Student: The target is a bacterial acetyltransferase: MNNTKVAETIRLACLEAALEAYENAGISGLCAEGRWECAVQAIRDLNLESILSTPDSAHKDKSDISN

The starting minibinder is: SLEKKIKKLEKELEELKSAIQMLKAYRTQLNAMEEMFEMPGGAPEDTKEEVKEEKKELEESLDKAKKEYKKKEKELEKLEKELEELN

Predicted complex (target, then binder):
């Protein structure tokens, strides 16, 4: 269903962004708590409008707004 | 005019529908944060409670937006019937 696909797309984008930020923070030398905070911030920084404006597009697509 | 009112209301419904979809997307984002609370090094207790409060406020806003949508939808239906009777 369309709403289920959108929700899963957002969830996967959130988890991917969080894991990437966690890893990058570790490379930068942050402690585990600092890495976690970066991961949460990455989720908060997601551009949800771009995901919603791409009806049949997959997940981590750049929005038309970025263009 | 009646047609002008109908067009205005249709625009308001579309805007409200978009707002509801954004609120649902935000809810999904908060749910993903809660999934992360299960990971090693998880969130401090204050952060968990903050997200819990954000979800509560979000559900209230979503309920309010859905009720407003239904109210305007009924008003639109009434106006469309009035226009049809004039034609």
């Amino acid at each position: 269903m369309n709403n289920t696909k959108v929700a899963e797309t957002i969830r996967l984008a959130c988890l991917e962004a969080a894991l990437e930020a966690y890893e990058n923070a570790g490379i930068s030398g942050l402690c585990a708590e600092g890495r976690w905070e970066c991961a949460v911030q990455a989720i908060r920084d997601l551009n949800l409008e771009s995901i919603l404006s791409t009806p049949d597009s997959a997940h981590k697509d750049k929005s038309d707004i970025s263009n | 005019s009646l047609e002008k009112k109908i067009k205005k209301l249709e625009k308001e419904l579309e805007e409200l529908k978009s707002a509801i979809q954004m609120l649902k997307a935000y809810r999904t984002q908060l749910n993903a944060m809660e999934e992360m609370f299960e990971m090693p090094g998880g969130a401090p207790e204050d952060t968990k409670e903050e997200v819990k409060e954000e979800k509560k406020e979000l559900e209230e806003s979503l309920d309010k937006a859905k009720k407003e949508y239904k109210k305007k939808e009924k008003e639109l239906e009434k106006l469309e019937k009035e226009l049809e009777e004039l034609n």

Tutor: Every structure and change in binding described here is a prediction, not a measurement.

Student: The first round is Gln29Met, in the binder's first helix. The glutamine rests against target Cys14, Ile43 and Leu48 and hydrogen-bonds to the Ile43 backbone. In short, what is the expected effect on binding?

Tutor: It is expected to have little effect, so the starting design remains our baseline. Methionine keeps those neighbours but loses the hydrogen bond. Its better match to nonpolar surroundings may offset that loss.

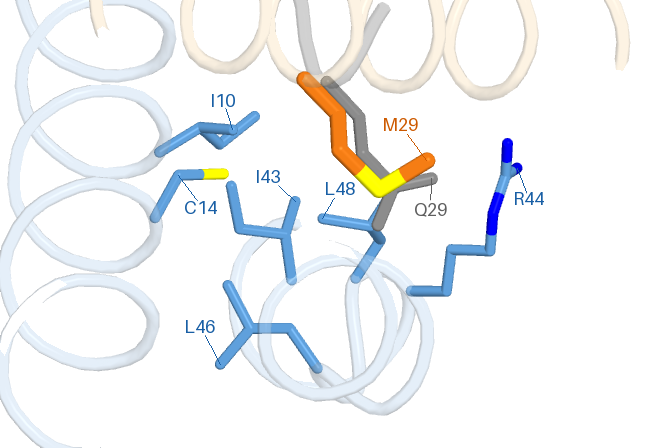
Gln29Met near target Cys14, Ile43 and Leu48, with the old side chain gray, the new one orange and target residues blue. These views use one predicted model apiece and draw its polar contacts as dashes; only those that persist from model to model count as bonds in the text.

Student: Met22, in the same helix, lies against target Leu48, Glu49 and Leu52. Would Met22Ile make a poorer binder?

Tutor: Yes, a poorer one is predicted, and Met22 stays. The variant has no reliable placement on the target. Perhaps the shorter, branched isoleucine cannot follow this surface as flexible methionine does.

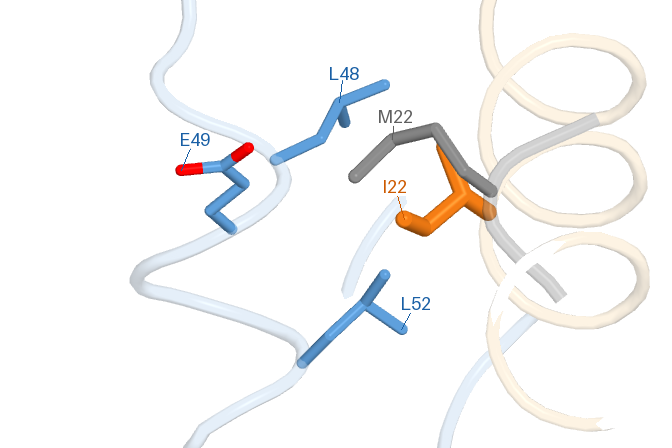
Met22Ile beside target Leu48, Glu49 and Leu52.

Student: Ala43, in the loop between the binder's helices, touches target Trp36. With Ala43Tyr, is binding tightened or loosened?

Tutor: Greatly loosened, by the look of the prediction, so the change is dropped. No dependable bound arrangement emerges, but a large ring may simply not fit where a methyl group meets the tryptophan.

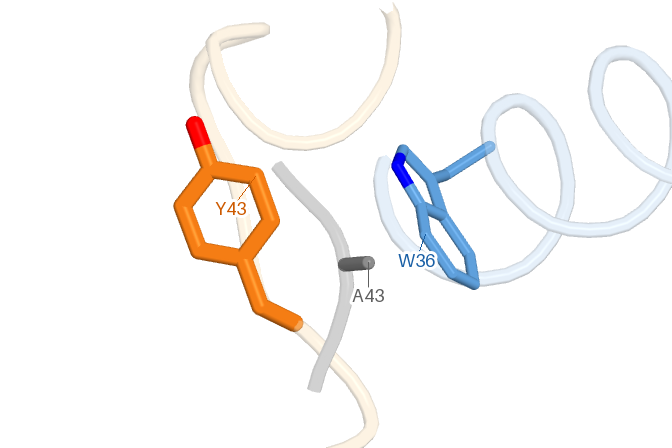
Ala43Tyr beside target Trp36.

Student: Next come Tyr26Leu, Gln29Met, Met36Phe and Ala43Pro together. In the first helix, Tyr26 grazes target Leu48 and Met36 meets target Leu15 and Ala18; binder Gln29 and Ala43 sit as before. What is the expected outcome?

Tutor: Probably diminished binding, and the baseline stands. The new contacts are uncertain, and no single change can be blamed, although Gln29Met alone makes little difference.

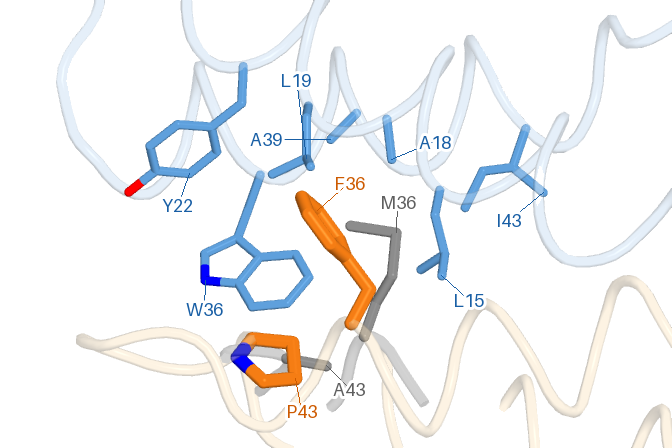
Met36Phe and Ala43Pro with target Leu15, Ala18, Tyr22 and Trp36.

Student: Ala43Met also replaces the loop alanine that touches target Trp36. Briefly, how should that affect binding?

Tutor: It is expected to diminish binding, so alanine stays. Methionine contacts target Val40 instead, and binder Pro44 also loses its contact with Trp36. Taken with the tyrosine result, this suggests that a small residue lets the loop lie close to the tryptophan.

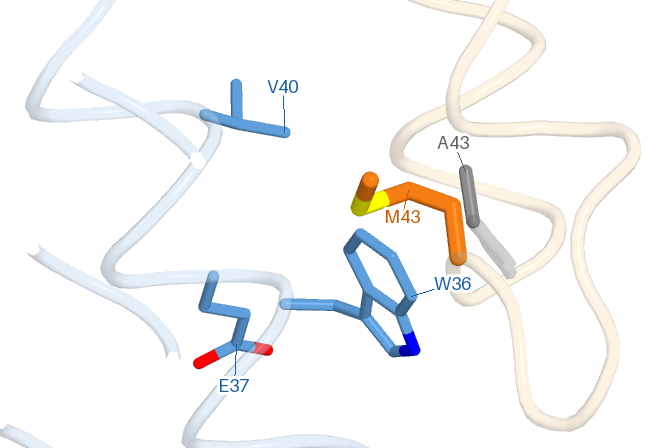
Ala43Met near target Trp36, Glu37 and Val40.

Student: Lys17, in the binder's first helix, has no consistent partner on the target. Suppose Lys17Tyr is present. Is this a poorer binder?

Tutor: No, it is predicted to be a better one, and it becomes the baseline. Tyrosine settles against target Lys60, Asp64 and Ile65 and hydrogen-bonds to Asp64. A broad ring with a polar tip seems suited to this partly charged, partly nonpolar patch. Elsewhere, binder Phe37 gains contact with target Val40, and binder Lys66 hydrogen-bonds to the backbone of target Ser66.

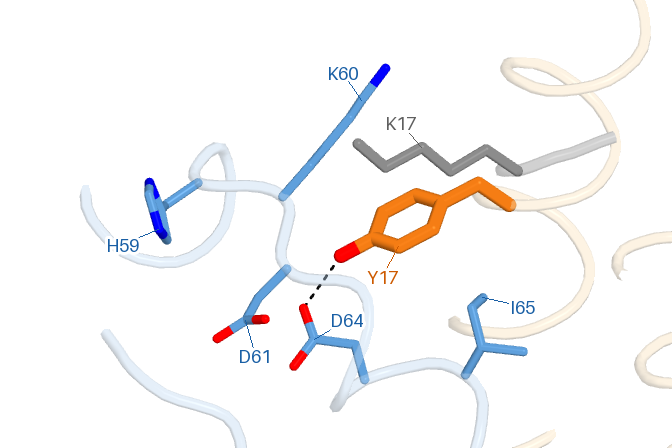
Lys17Tyr with target Lys60, Asp64 and Ile65.

Student: Now take Tyr17Gln, Gln21His, Gln29Met and Glu54Asp. Binder Tyr17 and Gln29 sit as described, Gln21 brushes target Asn3, Leu52, Asp64 and Ile65, and Glu54, in the second helix, forms a salt bridge with target Arg44. Is binding tightened or loosened?

Tutor: Much loosened, the prediction suggests, and none is kept. The binder's position becomes uncertain. Removing the tyrosine ring and shortening the acidic side chain could both hurt, but their effects cannot be separated.

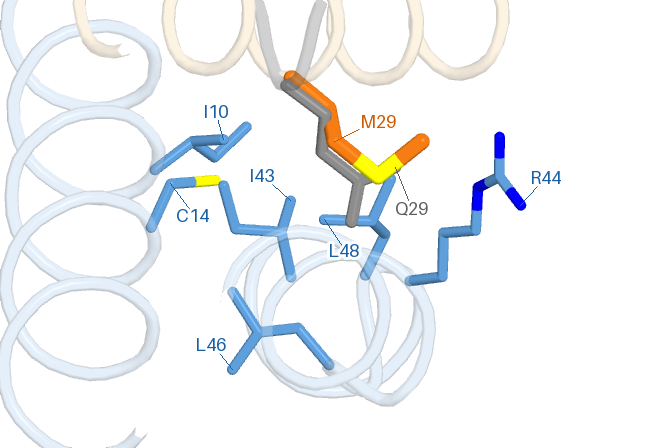
Gln29Met among target Cys14, Ile43, Arg44 and Leu48.

Student: Another round combines Met33Leu, Gly42Ile, Thr47Phe and Lys66Trp. First-helix Met33 covers target Val40, Ile43 and Arg44, and the loop's Gly42 makes a backbone hydrogen bond to target Trp36. In the second helix, Thr47 skims target Val40, while Lys66 touches target Ile65 and hydrogen-bonds to the backbone from Ile65 to Asn67. What outcome is expected?

Tutor: Probably much weaker binding, leaving the baseline unchanged. Several side chains grow considerably, so crowding is plausible, but there is no trustworthy bound structure to show it.

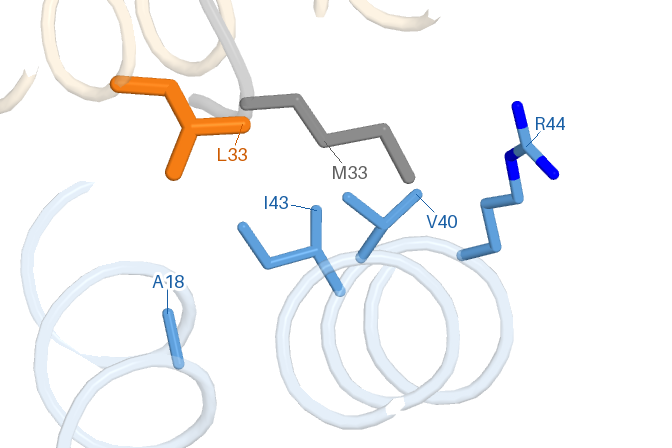
Met33Leu near target Val40, Ile43 and Arg44.

Student: Ala25, in the binder's first helix, touches target Leu52. What should Ala25Val do?

Tutor: It is expected to weaken binding and is set aside. Valine reaches target Ile10 and Leu48 as well as Leu52, but binder Met22 loses contact with target Glu49 and Leu52. The added bulk may prop the helix away, so extra contacts at one position cost others nearby.

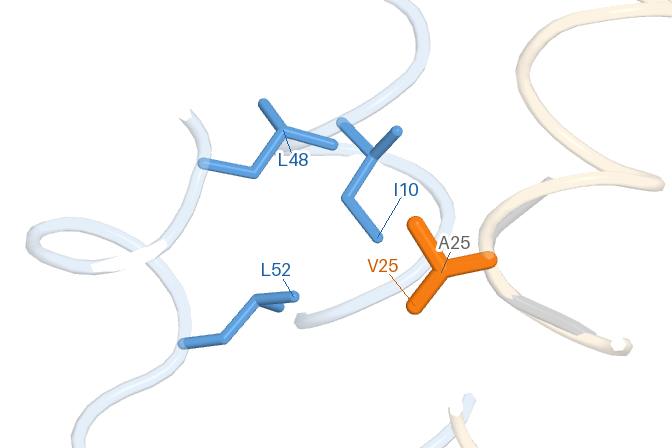
Ala25Val with target Ile10, Leu48 and Leu52.

Student: Suppose Lys24Tyr, Met33Tyr, Asp46His and Tyr69Val come together. Binder Lys24 hydrogen-bonds to the target's Asp64 backbone and touches its Asn67, and binder Met33 sits as before. In the second helix, Asp46 has no regular partner and Tyr69 leans on target Ile65. Is the binder poorer?

Tutor: Yes, far poorer in the prediction, so the baseline holds. With no clear way for the variant to sit on the target, contacts cannot tell us which change is responsible.

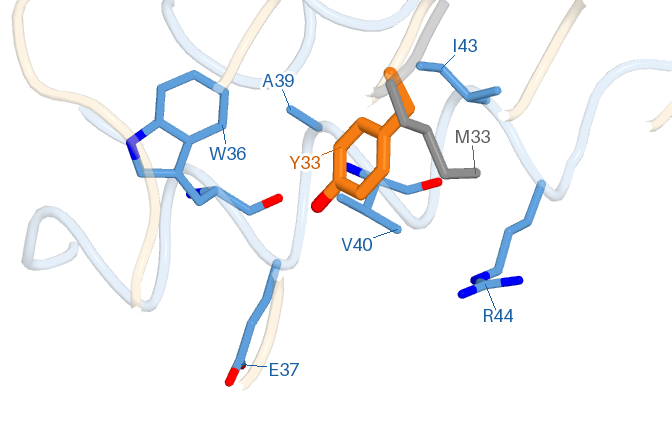
Met33Tyr, laid onto the earlier design's pose, near target Trp36, Val40, Ile43 and Arg44.

Student: Consider Ala25Arg, Phe37His, Ala43Val and Glu73Asp. The alanines touch target Leu52 and Trp36 respectively, first-helix Phe37 meets target Trp36 and Val40, and second-helix Glu73 forms a salt bridge with target Lys62. Tighter or looser?

Tutor: Far looser, as modelled, and all are discarded. The bound arrangement is unresolved. A long, charged arginine and a more polar ring may suit these nonpolar contacts badly, though neither is tested alone.

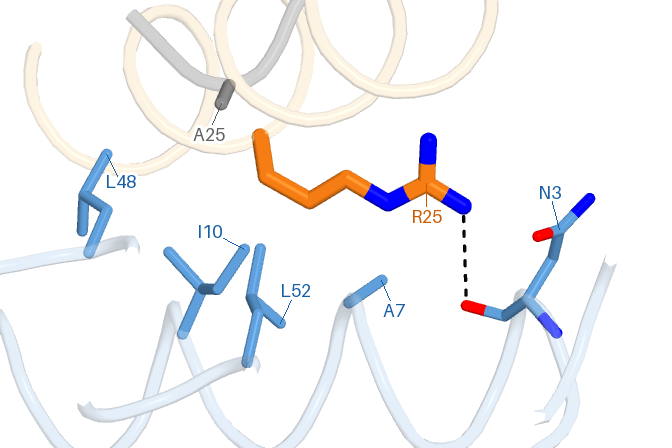
Ala25Arg near target Ala7, Ile10, Leu48 and Leu52.

Student: Pro44, in the binder's loop, sits against target Glu33 and Trp36. What is the expected outcome of Pro44Met?

Tutor: Probably a large loss of binding, so proline stays. Methionine's contacts cannot be assigned reliably. Proline restricts the backbone and often stacks well on aromatic rings, so replacing it may cost both the loop's shape and its fit against the tryptophan.

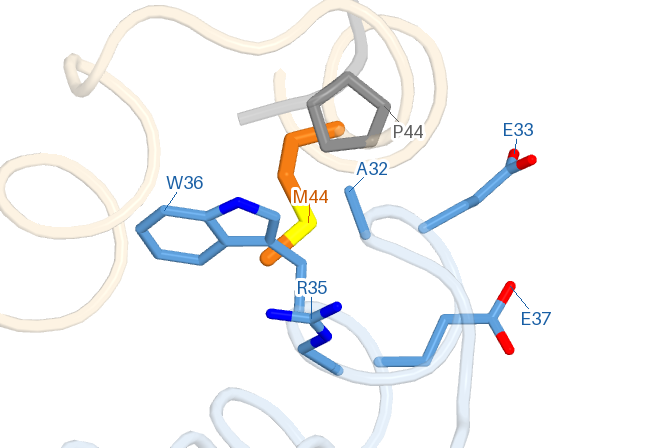
Pro44Met, laid onto the earlier design's pose, near target Glu33, Trp36 and Glu37.

Student: Ala25Phe replaces the binder alanine beside target Leu52. What is the short answer on its effect?

Tutor: It is expected to diminish binding sharply and is not kept. No convincing complex forms in the prediction. With valine unfavorable and phenylalanine more so, space here appears to matter more than added hydrophobic surface.

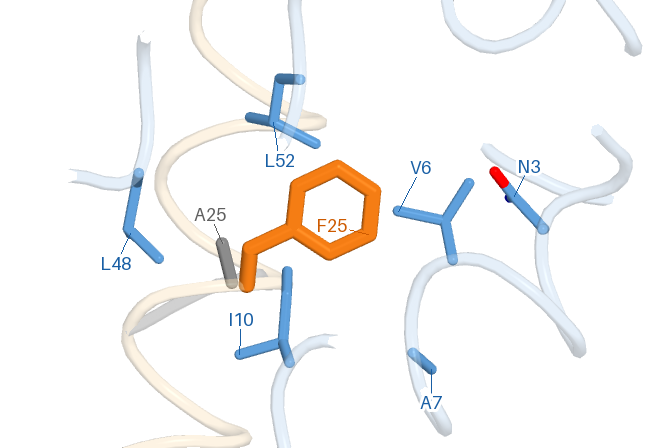
Ala25Phe among target Val6, Ala7, Ile10, Leu48 and Leu52.

Student: Thr47, early in the binder's second helix, only just reaches target Val40. Would Thr47Met give a poorer binder?

Tutor: No, a better one is predicted, and Met47 joins Tyr17 in the baseline. Methionine lies across target Trp36, Glu37 and Val40, although binder Met36 loses contact with target Leu15 and Leu19. A long, flexible side chain probably fills space that threonine leaves open. The earlier phenylalanine here comes with other changes, so it offers no clean comparison.

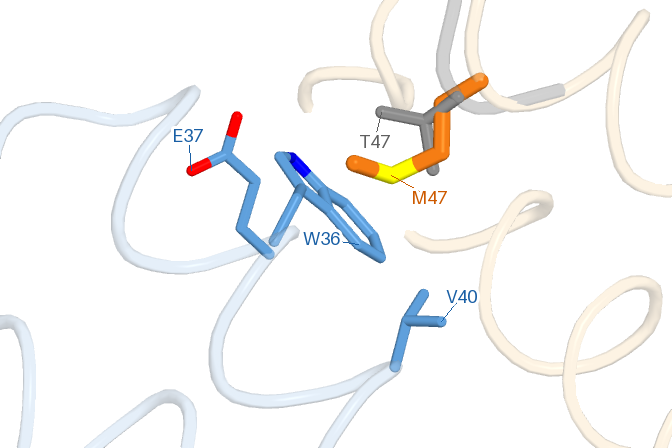
Thr47Met with target Trp36, Glu37 and Val40.

Student: Next are Ser18Asp, Ile20Val and Met36Phe in the first helix, with Lys66Gln in the second. Ser18 has no stable contact, Ile20 touches target Ile65, and Met36 now meets target Ala18, Trp36, Ala39 and Ile43. Lys66 touches target Ile65 and hydrogen-bonds to the Asn67 backbone. Is binding tightened or loosened?

Tutor: Tightened, going by the prediction, and all four enter the baseline. Asp18 forms a salt bridge with target Lys60. Phe36 spreads over target Leu15, Ala18, Leu19, Tyr22, Trp36 and Ala39. Val20 and Gln66 still touch target Ile65, with Gln66 hydrogen-bonding to its backbone. Elsewhere, binder Met39 trades target Leu19 for Tyr22, binder Lys70 gains a hydrogen bond to target Ser66, and binder Pro44 leaves target Glu33.

The charge pair and the ring's broad coverage may both help, but neither is isolated, and Met36Phe also appears in an earlier, unfavorable combination.

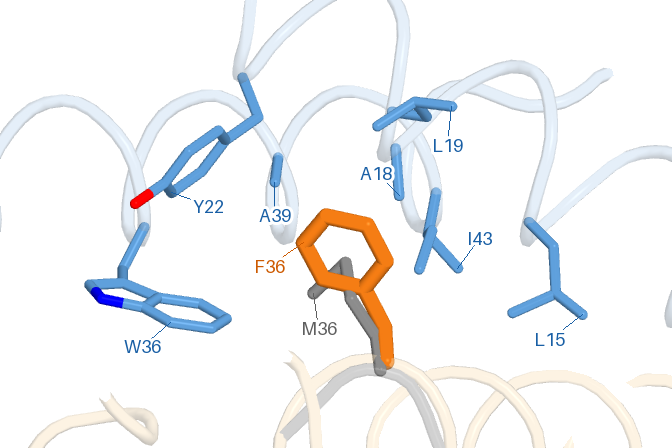
Met36Phe among target Leu15, Ala18, Leu19, Tyr22, Trp36 and Ala39.

Student: Ala32, in the binder's first helix, rests on target Cys14. What outcome is expected for Ala32Lys?

Tutor: Probably greatly diminished binding, so alanine remains. The variant cannot be placed with any certainty. Lysine likely brings too much length, and a charge that is costly to bury, into a close contact.

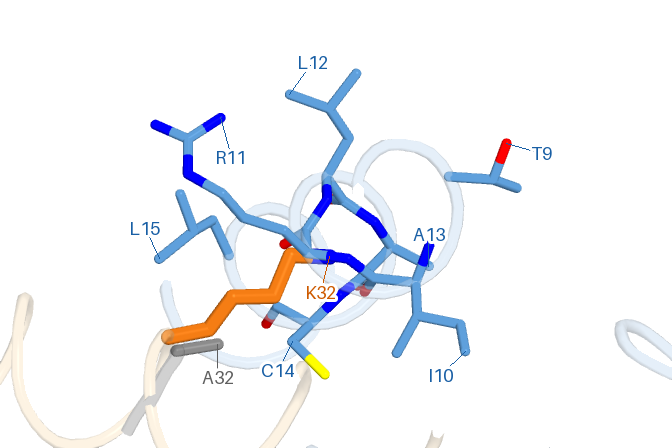
Ala32Lys, laid onto the earlier design's pose, near target Ile10, Arg11, Cys14 and Leu15.

Student: Glu73Asp, now alone, shortens the binder side chain paired with target Lys62. Briefly, what is its effect?

Tutor: Essentially none is expected, and the baseline keeps glutamate. Aspartate lies against Lys62 and preserves the salt bridge, though binder Lys70 loses its hydrogen bond to target Ser66. Either length of acidic side chain seems adequate.

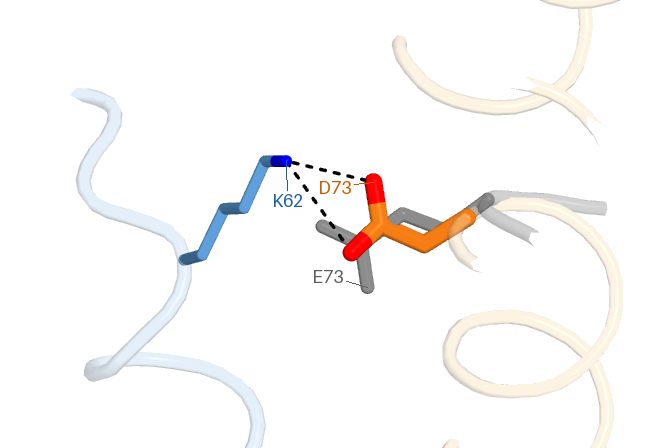
Glu73Asp beside target Lys62.

Student: Suppose Tyr17Lys, Phe36Met and Gln66Lys restore starting residues, alongside Gln29Met. Tyr17 currently touches target Lys60 and Ile65 and hydrogen-bonds to Asp64 and the Asp61 backbone. Gln29 contacts target Cys14 and Ile43, and binder Phe36 and Gln66 sit as described. Is that a poorer binder?

Tutor: Yes, poorer by prediction, so the baseline stands. Lys17 only grazes target Ile65, Met36 gives up target Leu15, Leu19 and Tyr22, and Lys66 lacks the backbone hydrogen bond. Met29 trades its hydrogen bond for contact with target Leu48. The salt bridge from binder Asp18 to target Lys60 also disappears. Losing the tyrosine plausibly contributes, given its earlier benefit alone.

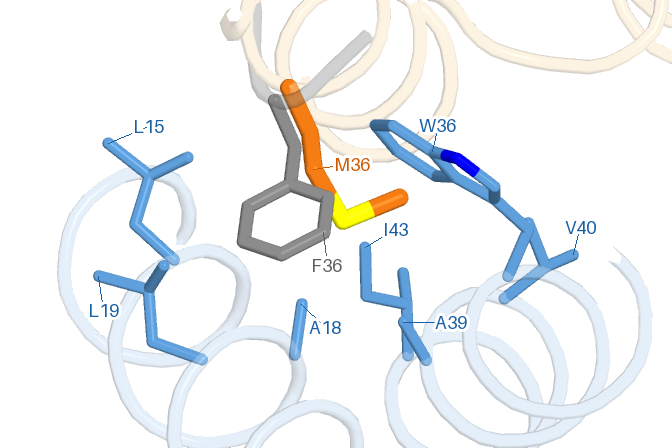
Phe36Met with target Leu15, Ala18, Leu19, Trp36 and Ile43.

Student: And Gln29Met alone on this baseline, where glutamine touches target Cys14 and Ile43 and hydrogen-bonds to the latter's backbone? Tightened or loosened?

Tutor: Seemingly neither, in the prediction, so glutamine stays. Methionine keeps both neighbours and adds target Leu48. Once again, nonpolar contact appears to compensate for the missing hydrogen bond.

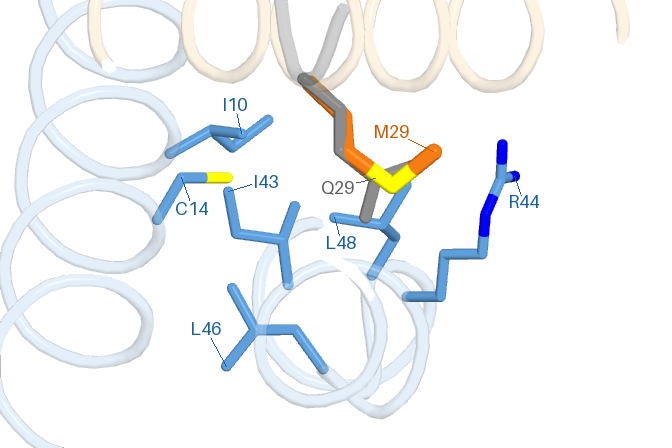
Gln29Met beside target Ile10, Cys14, Ile43 and Leu48.

Student: Which design is best overall?

Tutor: The one carrying Lys17Tyr, Ser18Asp, Ile20Val, Met36Phe, Thr47Met and Lys66Gln. It is predicted to bind far better than the starting design, with a confidently modelled interface. Its sequence is: SLEKKIKKLEKELEELYDAVQMLKAYRTQLNAMEEFFEMPGGAPEDMKEEVKEEKKELEESLDKAQKEYKKKEKELEKLEKELEELN

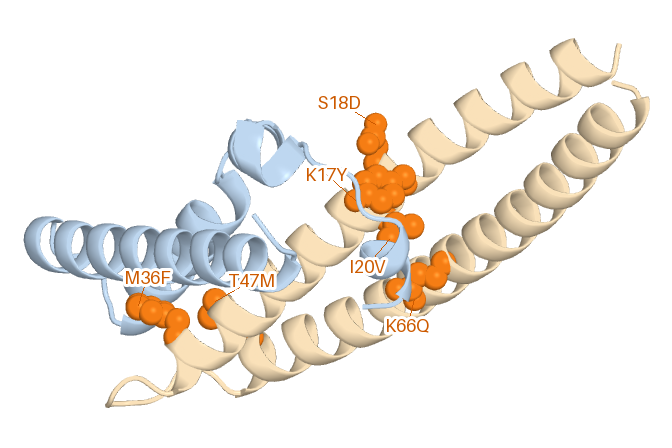
The whole final complex, with the target pale blue, the binder pale orange and side chains that differ from the start as orange spheres.

Student: So what does this target want from a binder?

Tutor: The predictions favor nonpolar side chains sized to the target's helical surface. Binder Met22 covers target Leu48 and Leu52, while binder Met33, Phe37 and Met47 gather around target Val40. Binder Phe36 spans the patch from target Leu15 to Trp36, though its support comes only from a combination.

Around that core, they favor an aromatic hydrogen-bond donor at binder position 17, facing target Lys60, Asp64 and Ile65. The best design also pairs acidic binder residues with target bases: Glu14 and Asp18 with Lys60, Glu35 with Arg11, Glu54 with Arg44, and Glu73 with Lys62. Binder position 73 accepts either acid, and position 29 takes glutamine or methionine.

Where the fit looks close, the predictions favor alanine at binder positions 25, 32 and 43, and proline at 44 against target Trp36. They argue against enlarging Ala25 or Ala43, putting lysine at 32, or swapping Met22 for isoleucine. The single changes that help add contact where the old side chain makes little or none.